The starting design is a 113-residue nanobody set against a putative enzyme from Exiguobacterium, whose sequence here may be just one domain.

Target: MTVIQVKTAEQHQAVRMIRERVFVEEQGVPRNLEYDTHDETAIHLLVLDEQNRPVATGRTRPYDDQRMKVERVATLAATRGKGYGGELMRAMERVARREGRSILTLGAQVQAIPFYQGLGYNIMSDEFDDAGIPHRTMEKKI

Starting nanobody: QVQLQESGGGLVQPGGSLRLSCAASGTTSNSFFYGWYRQAPGKERELVASIIGEDFAIYAESVEGRFTISRDNVKNTLYLQMNSLKPEDTAMYYCRDSDTDSWGQGTQVTVSS

The predicted pose of the binder on its target:
Amino acid sequence: MTVIQVKTAEQHQAVRMIRERVFVEEQGVPRNLEYDTHDETAIHLLVLDEQNRPVATGRTRPYDDQRMKVERVATLAATRGKGYGGELMRAMERVARREGRSILTLGAQVQAIPFYQGLGYNIMSDEFDDAGIPHRTMEKKI
Amino acid sequence: QVQLQESGGGLVQPGGSLRLSCAASGTTSNSFFYGWYRQAPGKERELVASIIGEDFAIYAESVEGRFTISRDNVKNTLYLQMNSLKPEDTAMYYCRDSDTDSWGQGTQVTVSS
């Protein structure tokens, strides 16, 4: 598997396909809440499988002087459980270090908390609602 | 250096079909992101379809269900099958090898009654 930083319109189209399938179609997130102006400035990552098929994506952006925020982490349903989400998050950590940040922060859907804990992320908040789904803030010092 | 040449454009009535071809020549064995773009008069060039690797196709909403992108790796050729054509599909169509940022010269598609 390969993780790339998205640069071209074709690569962005693959990111959009994954986000449409996971957030809009599977999770029911309204399209006007899924896409926002951060899409224009964030660093987007795309995970390709061994056959170069797009399988997972996420974006990261500066949050403050010390933290990068990770958002829109999605893996296609048929490809879950194959380690693609873990490779994505390891690549996010490399990007954050390259960008001079020492902490990754994210809002985890509560069903995904064990996944992030397995990667060394710690819960930092009580539960809160986002787009009708319960979340908790999680962070990792990298 | 990669050279790309489109063909198969023309004049067609609404509801008709065309198949565009994009022949690639030159030296890139490692390209795996390809796209078809179009540019209508007075508009920005837009990505209408992409293919990743050998067979993973993604489409813009405006053409989904009507257009099909494909590759023949033996002939080193990219295709765009366009069905149920509408006047809004009238444009100059370009193929692109996104990995080398190489563009063809374009082929005109005109859909008119």

Numbering runs sequentially along each chain, without an antibody scheme. All structures and binding effects here are computed predictions, not measurements.

The binder gathers around the target's helical glutamate E10, offering hydrogen bonds from Y37 and S98 and a salt bridge from R96. Its CDR1 loop reaches the target's strand residues I4 and L48, while CDR2 spans the target's helix at Q13, A14 and M17 and its loop at R53 and P54. Every mutation is in the binder, and this design is our first lead.

Problem: We change F to D at position 32, Y to M at 34 and F to Y at 56. The old residues respectively touch target L48 and N52, graze E10, and cover M17, R53 and P54. Is this variant a stronger binder than the current lead?

Solution: No, it is predicted to be weaker. No reliable pose emerges, so contacts cannot tell us which mutation is responsible.

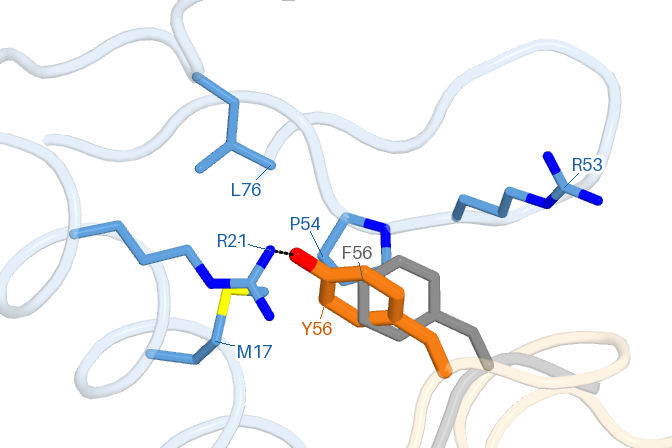
F to Y at position 56 near target M17, R53 and P54, with the old side chain gray, the new one orange and target residues blue. In every panel, a dashed line is a polar contact in that particular model; the text goes by what most predictions agree on, which may be fewer bonds.

Problem: We change F to M at position 33, Y to K at 34 and I to F at 58. F33 touches target I4, E10, Q11 and L48, Y34 grazes E10, and I58 covers Q13, A14 and M17. How is the favourability of binding affected?

Solution: It is predicted to be about the same, so the lead stays. The pose shifts: M33 meets target E10, Q11 and P54, K34 still grazes E10, and F58 keeps only Q13. Binder S50 loses its contacts while F32 and I52 gain some, so the changes may cancel.

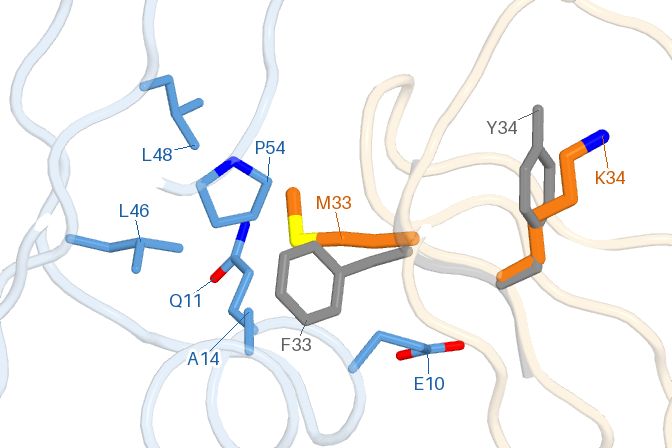
F to M at position 33 and Y to K at 34 near target E10, Q11 and P54, with the old binder overlaid on the new pose.

Problem: We change F to N at position 32, removing a ring that rests on target L48 and N52. Would this variant bind less well than the current lead?

Solution: No, it is predicted to bind far better, and it becomes the lead. N32 still touches target N52 and now hydrogen-bonds to its backbone. A compact amide probably suits this loop better than a bulky ring.

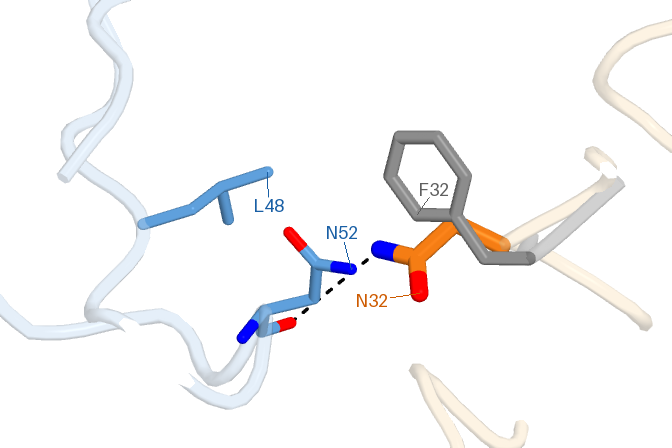
F to N at position 32, beside target L48 and N52.

Problem: Binder S50 lies against target E10 and hydrogen-bonds to Q13. Does S to K at position 50 make a stronger binder?

Solution: No, a far weaker one is predicted, with no dependable pose. Lysine might seem a natural partner for glutamate, but there is probably too little room for it.

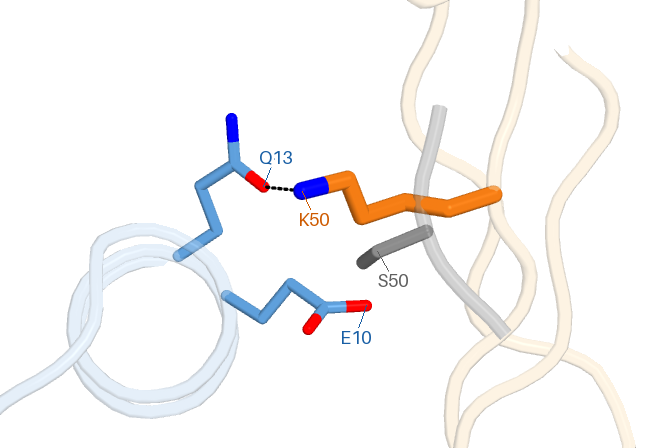
S to K at position 50, beside target E10 and Q13.

Problem: In the current lead, S98 of CDR3 hydrogen-bonds to target T8 and E10. How does S to A at position 98 affect the favourability of binding?

Solution: It goes up in the prediction, and A98 joins N32 in the lead. Alanine nestles against both target residues without hydrogen bonds. Perhaps the hydroxyl's bonds do not repay the cost of stripping away its water.

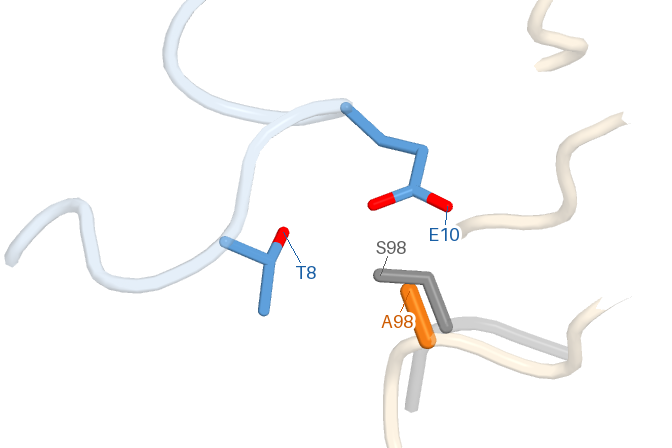
S to A at position 98, beside target T8 and E10.

Problem: We change N to I at position 32, I to V at 52 and I to L at 58. The old residues respectively bond to the backbone of target N52, touch P54, and cover Q13, A14 and M17. Would binding suffer?

Solution: No, predicted binding improves, and all three enter the lead. I32 gives up the hydrogen bond but touches target L48 as well as N52, while V52 and L58 keep their predecessors' partners. Better hydrophobic fit is plausible, though no single mutation can take the credit.

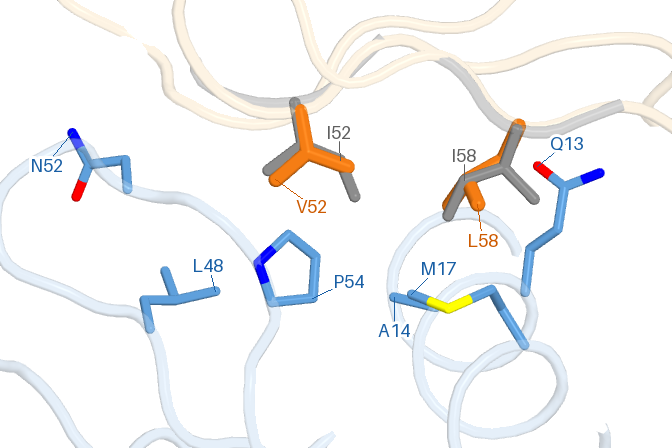
I to L at position 58 and I to V at 52, near target Q13, A14, M17 and P54.

Problem: Binder D55 forms a salt bridge with target R53. Is the variant with D to G at position 55 a stronger binder?

Solution: No, it is predicted to be far weaker. Glycine makes no lasting contact, and binder F56 also loses touch with R53. The salt bridge may both attract the arginine and hold it against the ring.

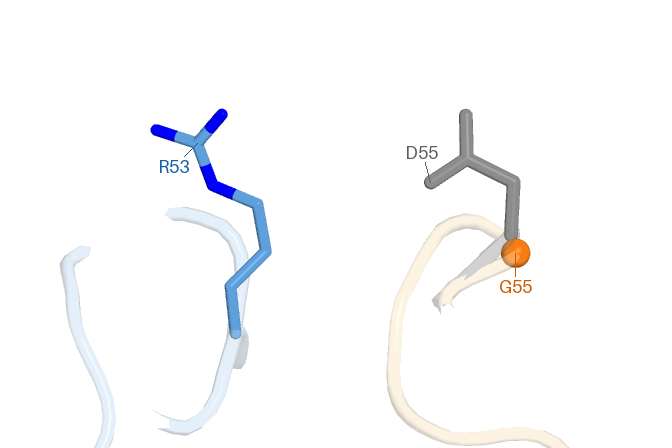
D to G at position 55, beside target R53.

Problem: Binder L58 lies along target Q13, A14 and M17. What does L to A at position 58 do to the favourability of binding?

Solution: Computed favourability goes down. Alanine loses target A14, and although binder F56 picks it up, that ring leaves target R53, and binder I32 leaves target L48. A methyl group seems too small to fill this space.

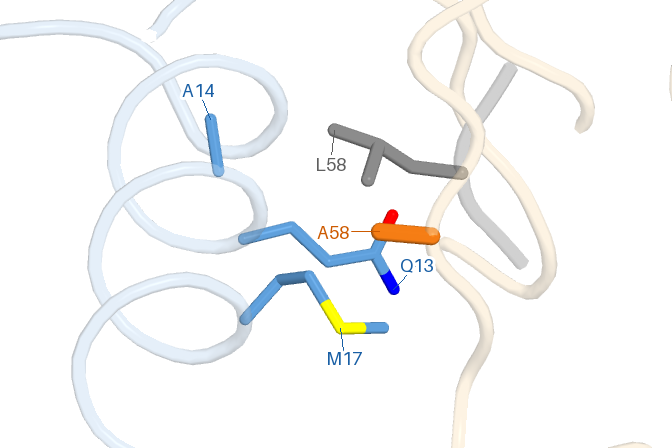
L to A at position 58, beside target Q13, A14 and M17.

Problem: We change F to Q at position 56, where the ring spans target M17, R53 and P54. Would this variant bind less well?

Solution: Yes, it is expected to. Glutamine retains only P54, suggesting that a broad nonpolar face is needed to reach both helix and loop.

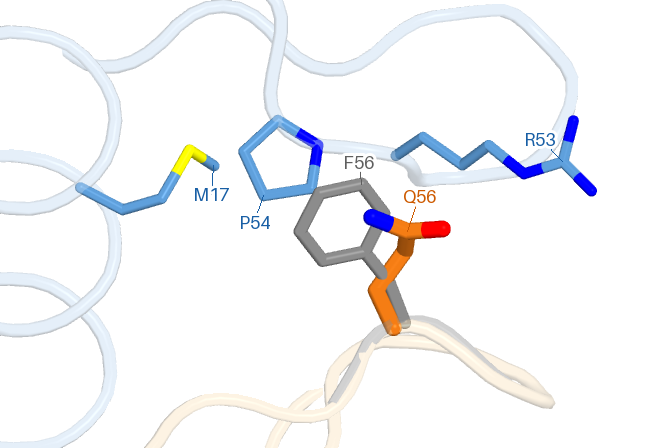
F to Q at position 56, beside target M17, R53 and P54.

Problem: Binder D99 only brushes target Q11. Does D to P at position 99 strengthen binding?

Solution: No, predicted binding is far weaker, and the nanobody cannot be placed with confidence. So slight a contact does not explain this, but proline may distort the loop carrying binder R96 and A98.

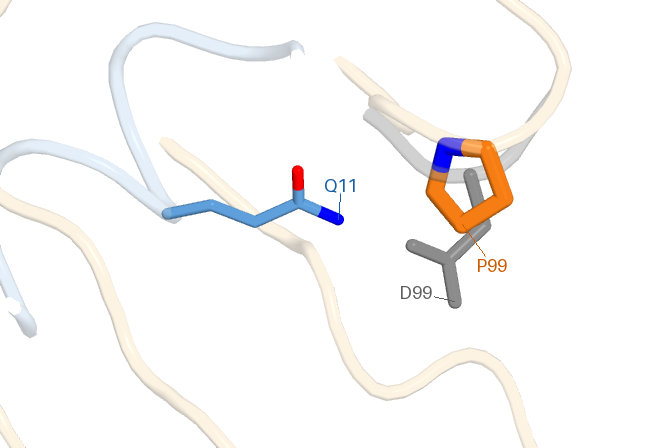
D to P at position 99, overlaid on the earlier pose near target Q11.

Problem: We change L to F at position 58, where leucine covers target Q13, A14 and M17. How is the favourability of binding affected?

Solution: It drops sharply in the prediction. The ring touches the same three residues, but binder D55 loses its salt bridge to target R53. The extra bulk may nudge CDR2 out of position.

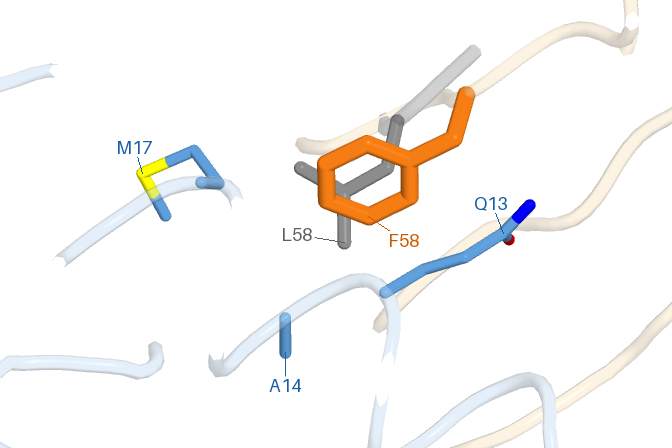
L to F at position 58, beside target Q13, A14 and M17.

Problem: We change I to T at position 32, G to Y at 53 and R to P at 96. I32 touches target L48 and N52, G53 skims N52, and R96 pairs with E10. Would this variant bind less well than the current lead?

Solution: Yes, far less well by prediction, with no trustworthy pose. Removing the charge partner of target E10 is a likely cause, but the three effects cannot be separated.

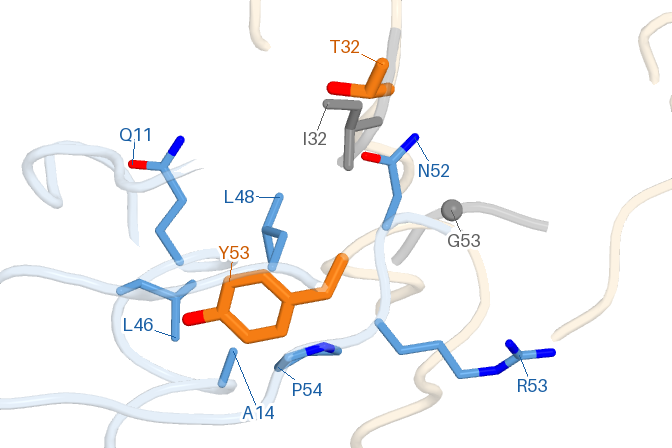
G to Y at position 53 and I to T at 32, overlaid on the earlier pose near target L48, N52 and R53.

Problem: Binder G35 makes only glancing contact with target E10. Is the variant with G to E at position 35 stronger?

Solution: No, its modelled binding is far weaker and its placement uncertain. The new side chain probably crowds target E10 and repels its negative charge.

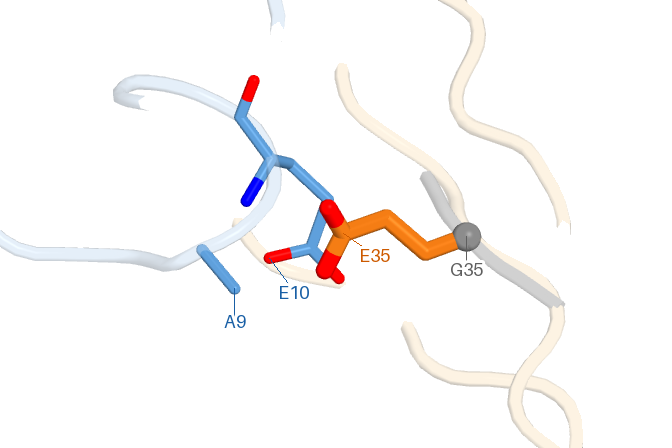
G to E at position 35, overlaid on the earlier pose near target A9 and E10.

Problem: We change L to Y at position 58, again replacing the leucine on target Q13, A14 and M17. What happens to the favourability of binding?

Solution: It is predicted to fall steeply. Like phenylalanine, tyrosine keeps the local contacts while the bridge from binder D55 to target R53 disappears, which points to ring size as the trouble.

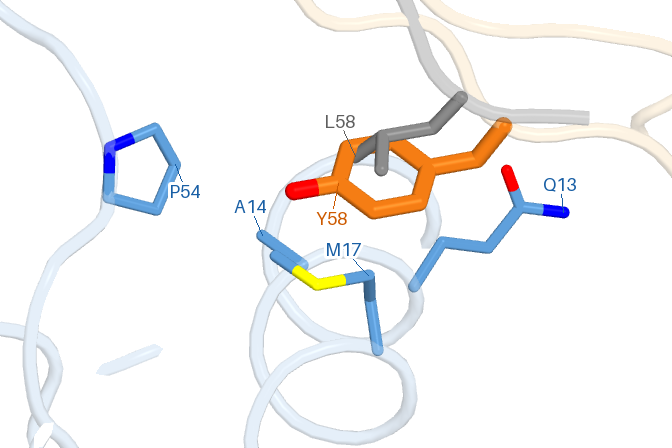
L to Y at position 58, beside target Q13, A14, M17 and P54.

Problem: We change F to L at position 33, Y to K at 34 and S to W at 50. F33 touches target I4, E10, Q11, L46 and L48, Y34 grazes E10, and S50 meets E10 and bonds to Q13. Would binding suffer?

Solution: Yes, the predicted loss is large, and no clear pose remains. Tryptophan may overfill position 50, as suspected for lysine, though the other mutations could contribute.

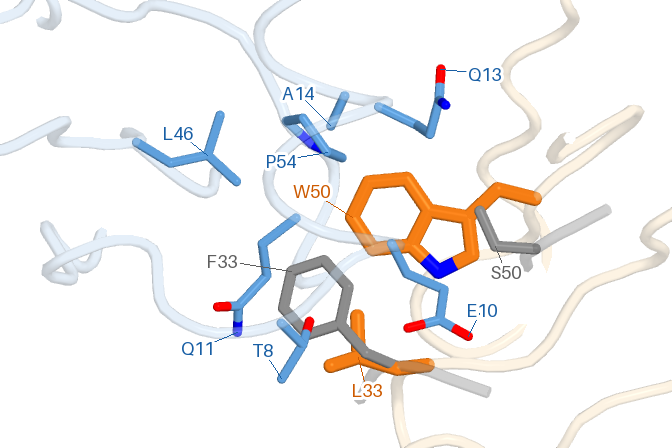
F to L at position 33 and S to W at 50, near target E10, Q11, Q13 and L46.

Problem: Binder T28, in CDR1, has no consistent contact with the target. Does T to I at position 28 make a stronger binder?

Solution: No, the prediction is roughly equivalent, and the lead stays. Isoleucine finds no steady partner either, so its hydrophobic surface presumably goes unused.

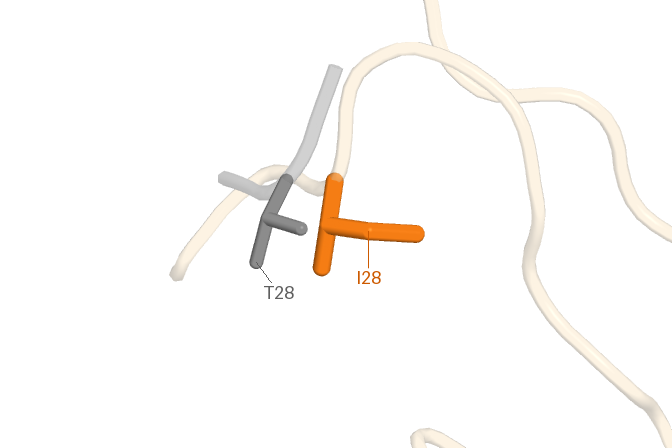
T to I at position 28, with no target residue close enough to draw.

Problem: We repeat S to K at position 50, now in a lead carrying I32, V52, L58 and A98. The serine still touches target E10 and bonds to Q13. How is the favourability of binding affected?

Solution: Once more the computed drop is large, and no reliable pose appears. The same result in two backgrounds supports the idea of a tight space.

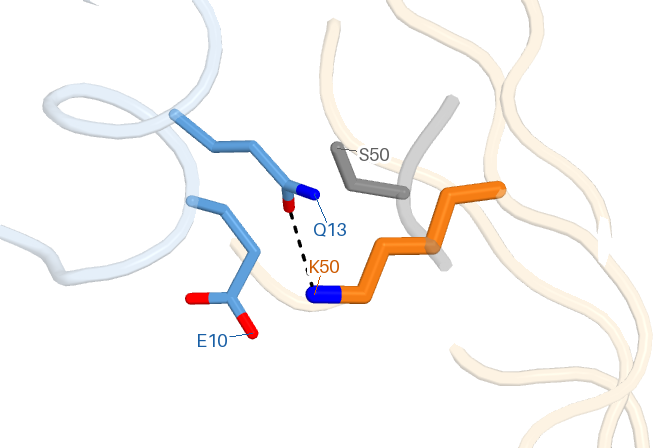
S to K at position 50, beside target E10 and Q13.

Problem: We change S to N at position 50, F to V at 56 and R to H at 96. S50 meets target E10 and Q13, F56 covers M17, R53 and P54, and R96 pairs with E10. Would this variant bind less well?

Solution: Yes, it is expected to bind far less well, and its pose is unresolved. Asparagine may crowd its site, valine offers less surface, and histidine is short and mostly uncharged, but their shares of the loss are unknown.

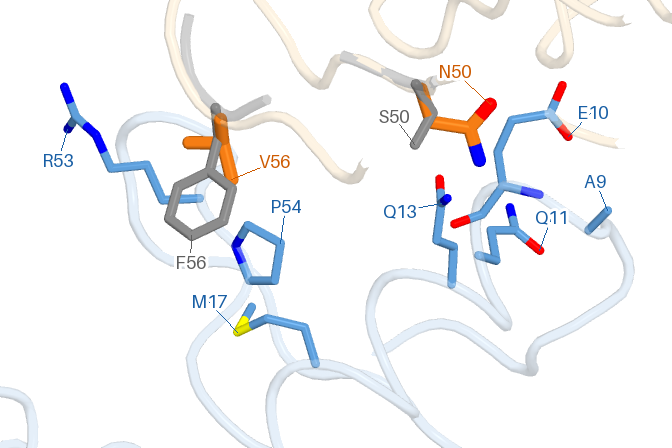
F to V at position 56 and S to N at 50, overlaid on the earlier pose near target E10, Q13, M17 and P54.

The best design overall carries F to I at position 32, I to V at 52, I to L at 58 and S to A at 98. It is predicted to bind far better than the start, with a confidently modelled interface.

Final nanobody: QVQLQESGGGLVQPGGSLRLSCAASGTTSNSIFYGWYRQAPGKERELVASIVGEDFALYAESVEGRFTISRDNVKNTLYLQMNSLKPEDTAMYYCRDADTDSWGQGTQVTVSS

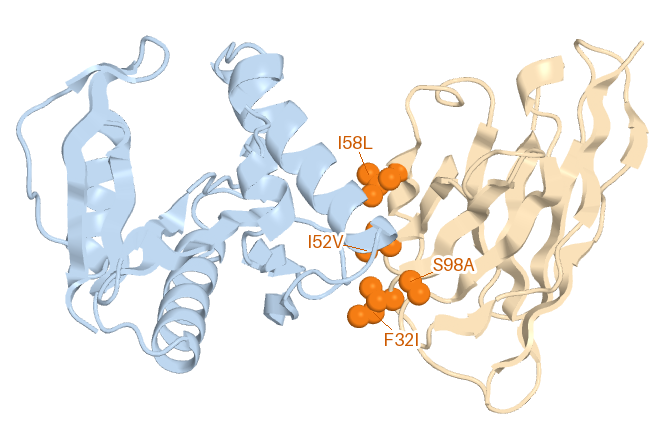
The final complex, with the target pale blue, the binder pale orange and side chains that differ from the start as orange spheres.

What does this target want from a binder? The predictions favour a close fit around target E10, with a positive charge from R96, a hydrogen bond from Y37, packing from F33 and L47, and small residues at binder positions 35, 50 and 98. At position 32, asparagine is preferred to phenylalanine, and isoleucine serves well alongside V52 and L58.

Across the target's helix and loop, they favour an acid at binder position 55 for target R53, an aromatic ring at 56 for M17, R53 and P54, and moderate aliphatic side chains at 52 and 58. They argue against shrinking position 58 or giving it a ring in the final design, and against bulk at 50, glutamate at 35 or proline at 99.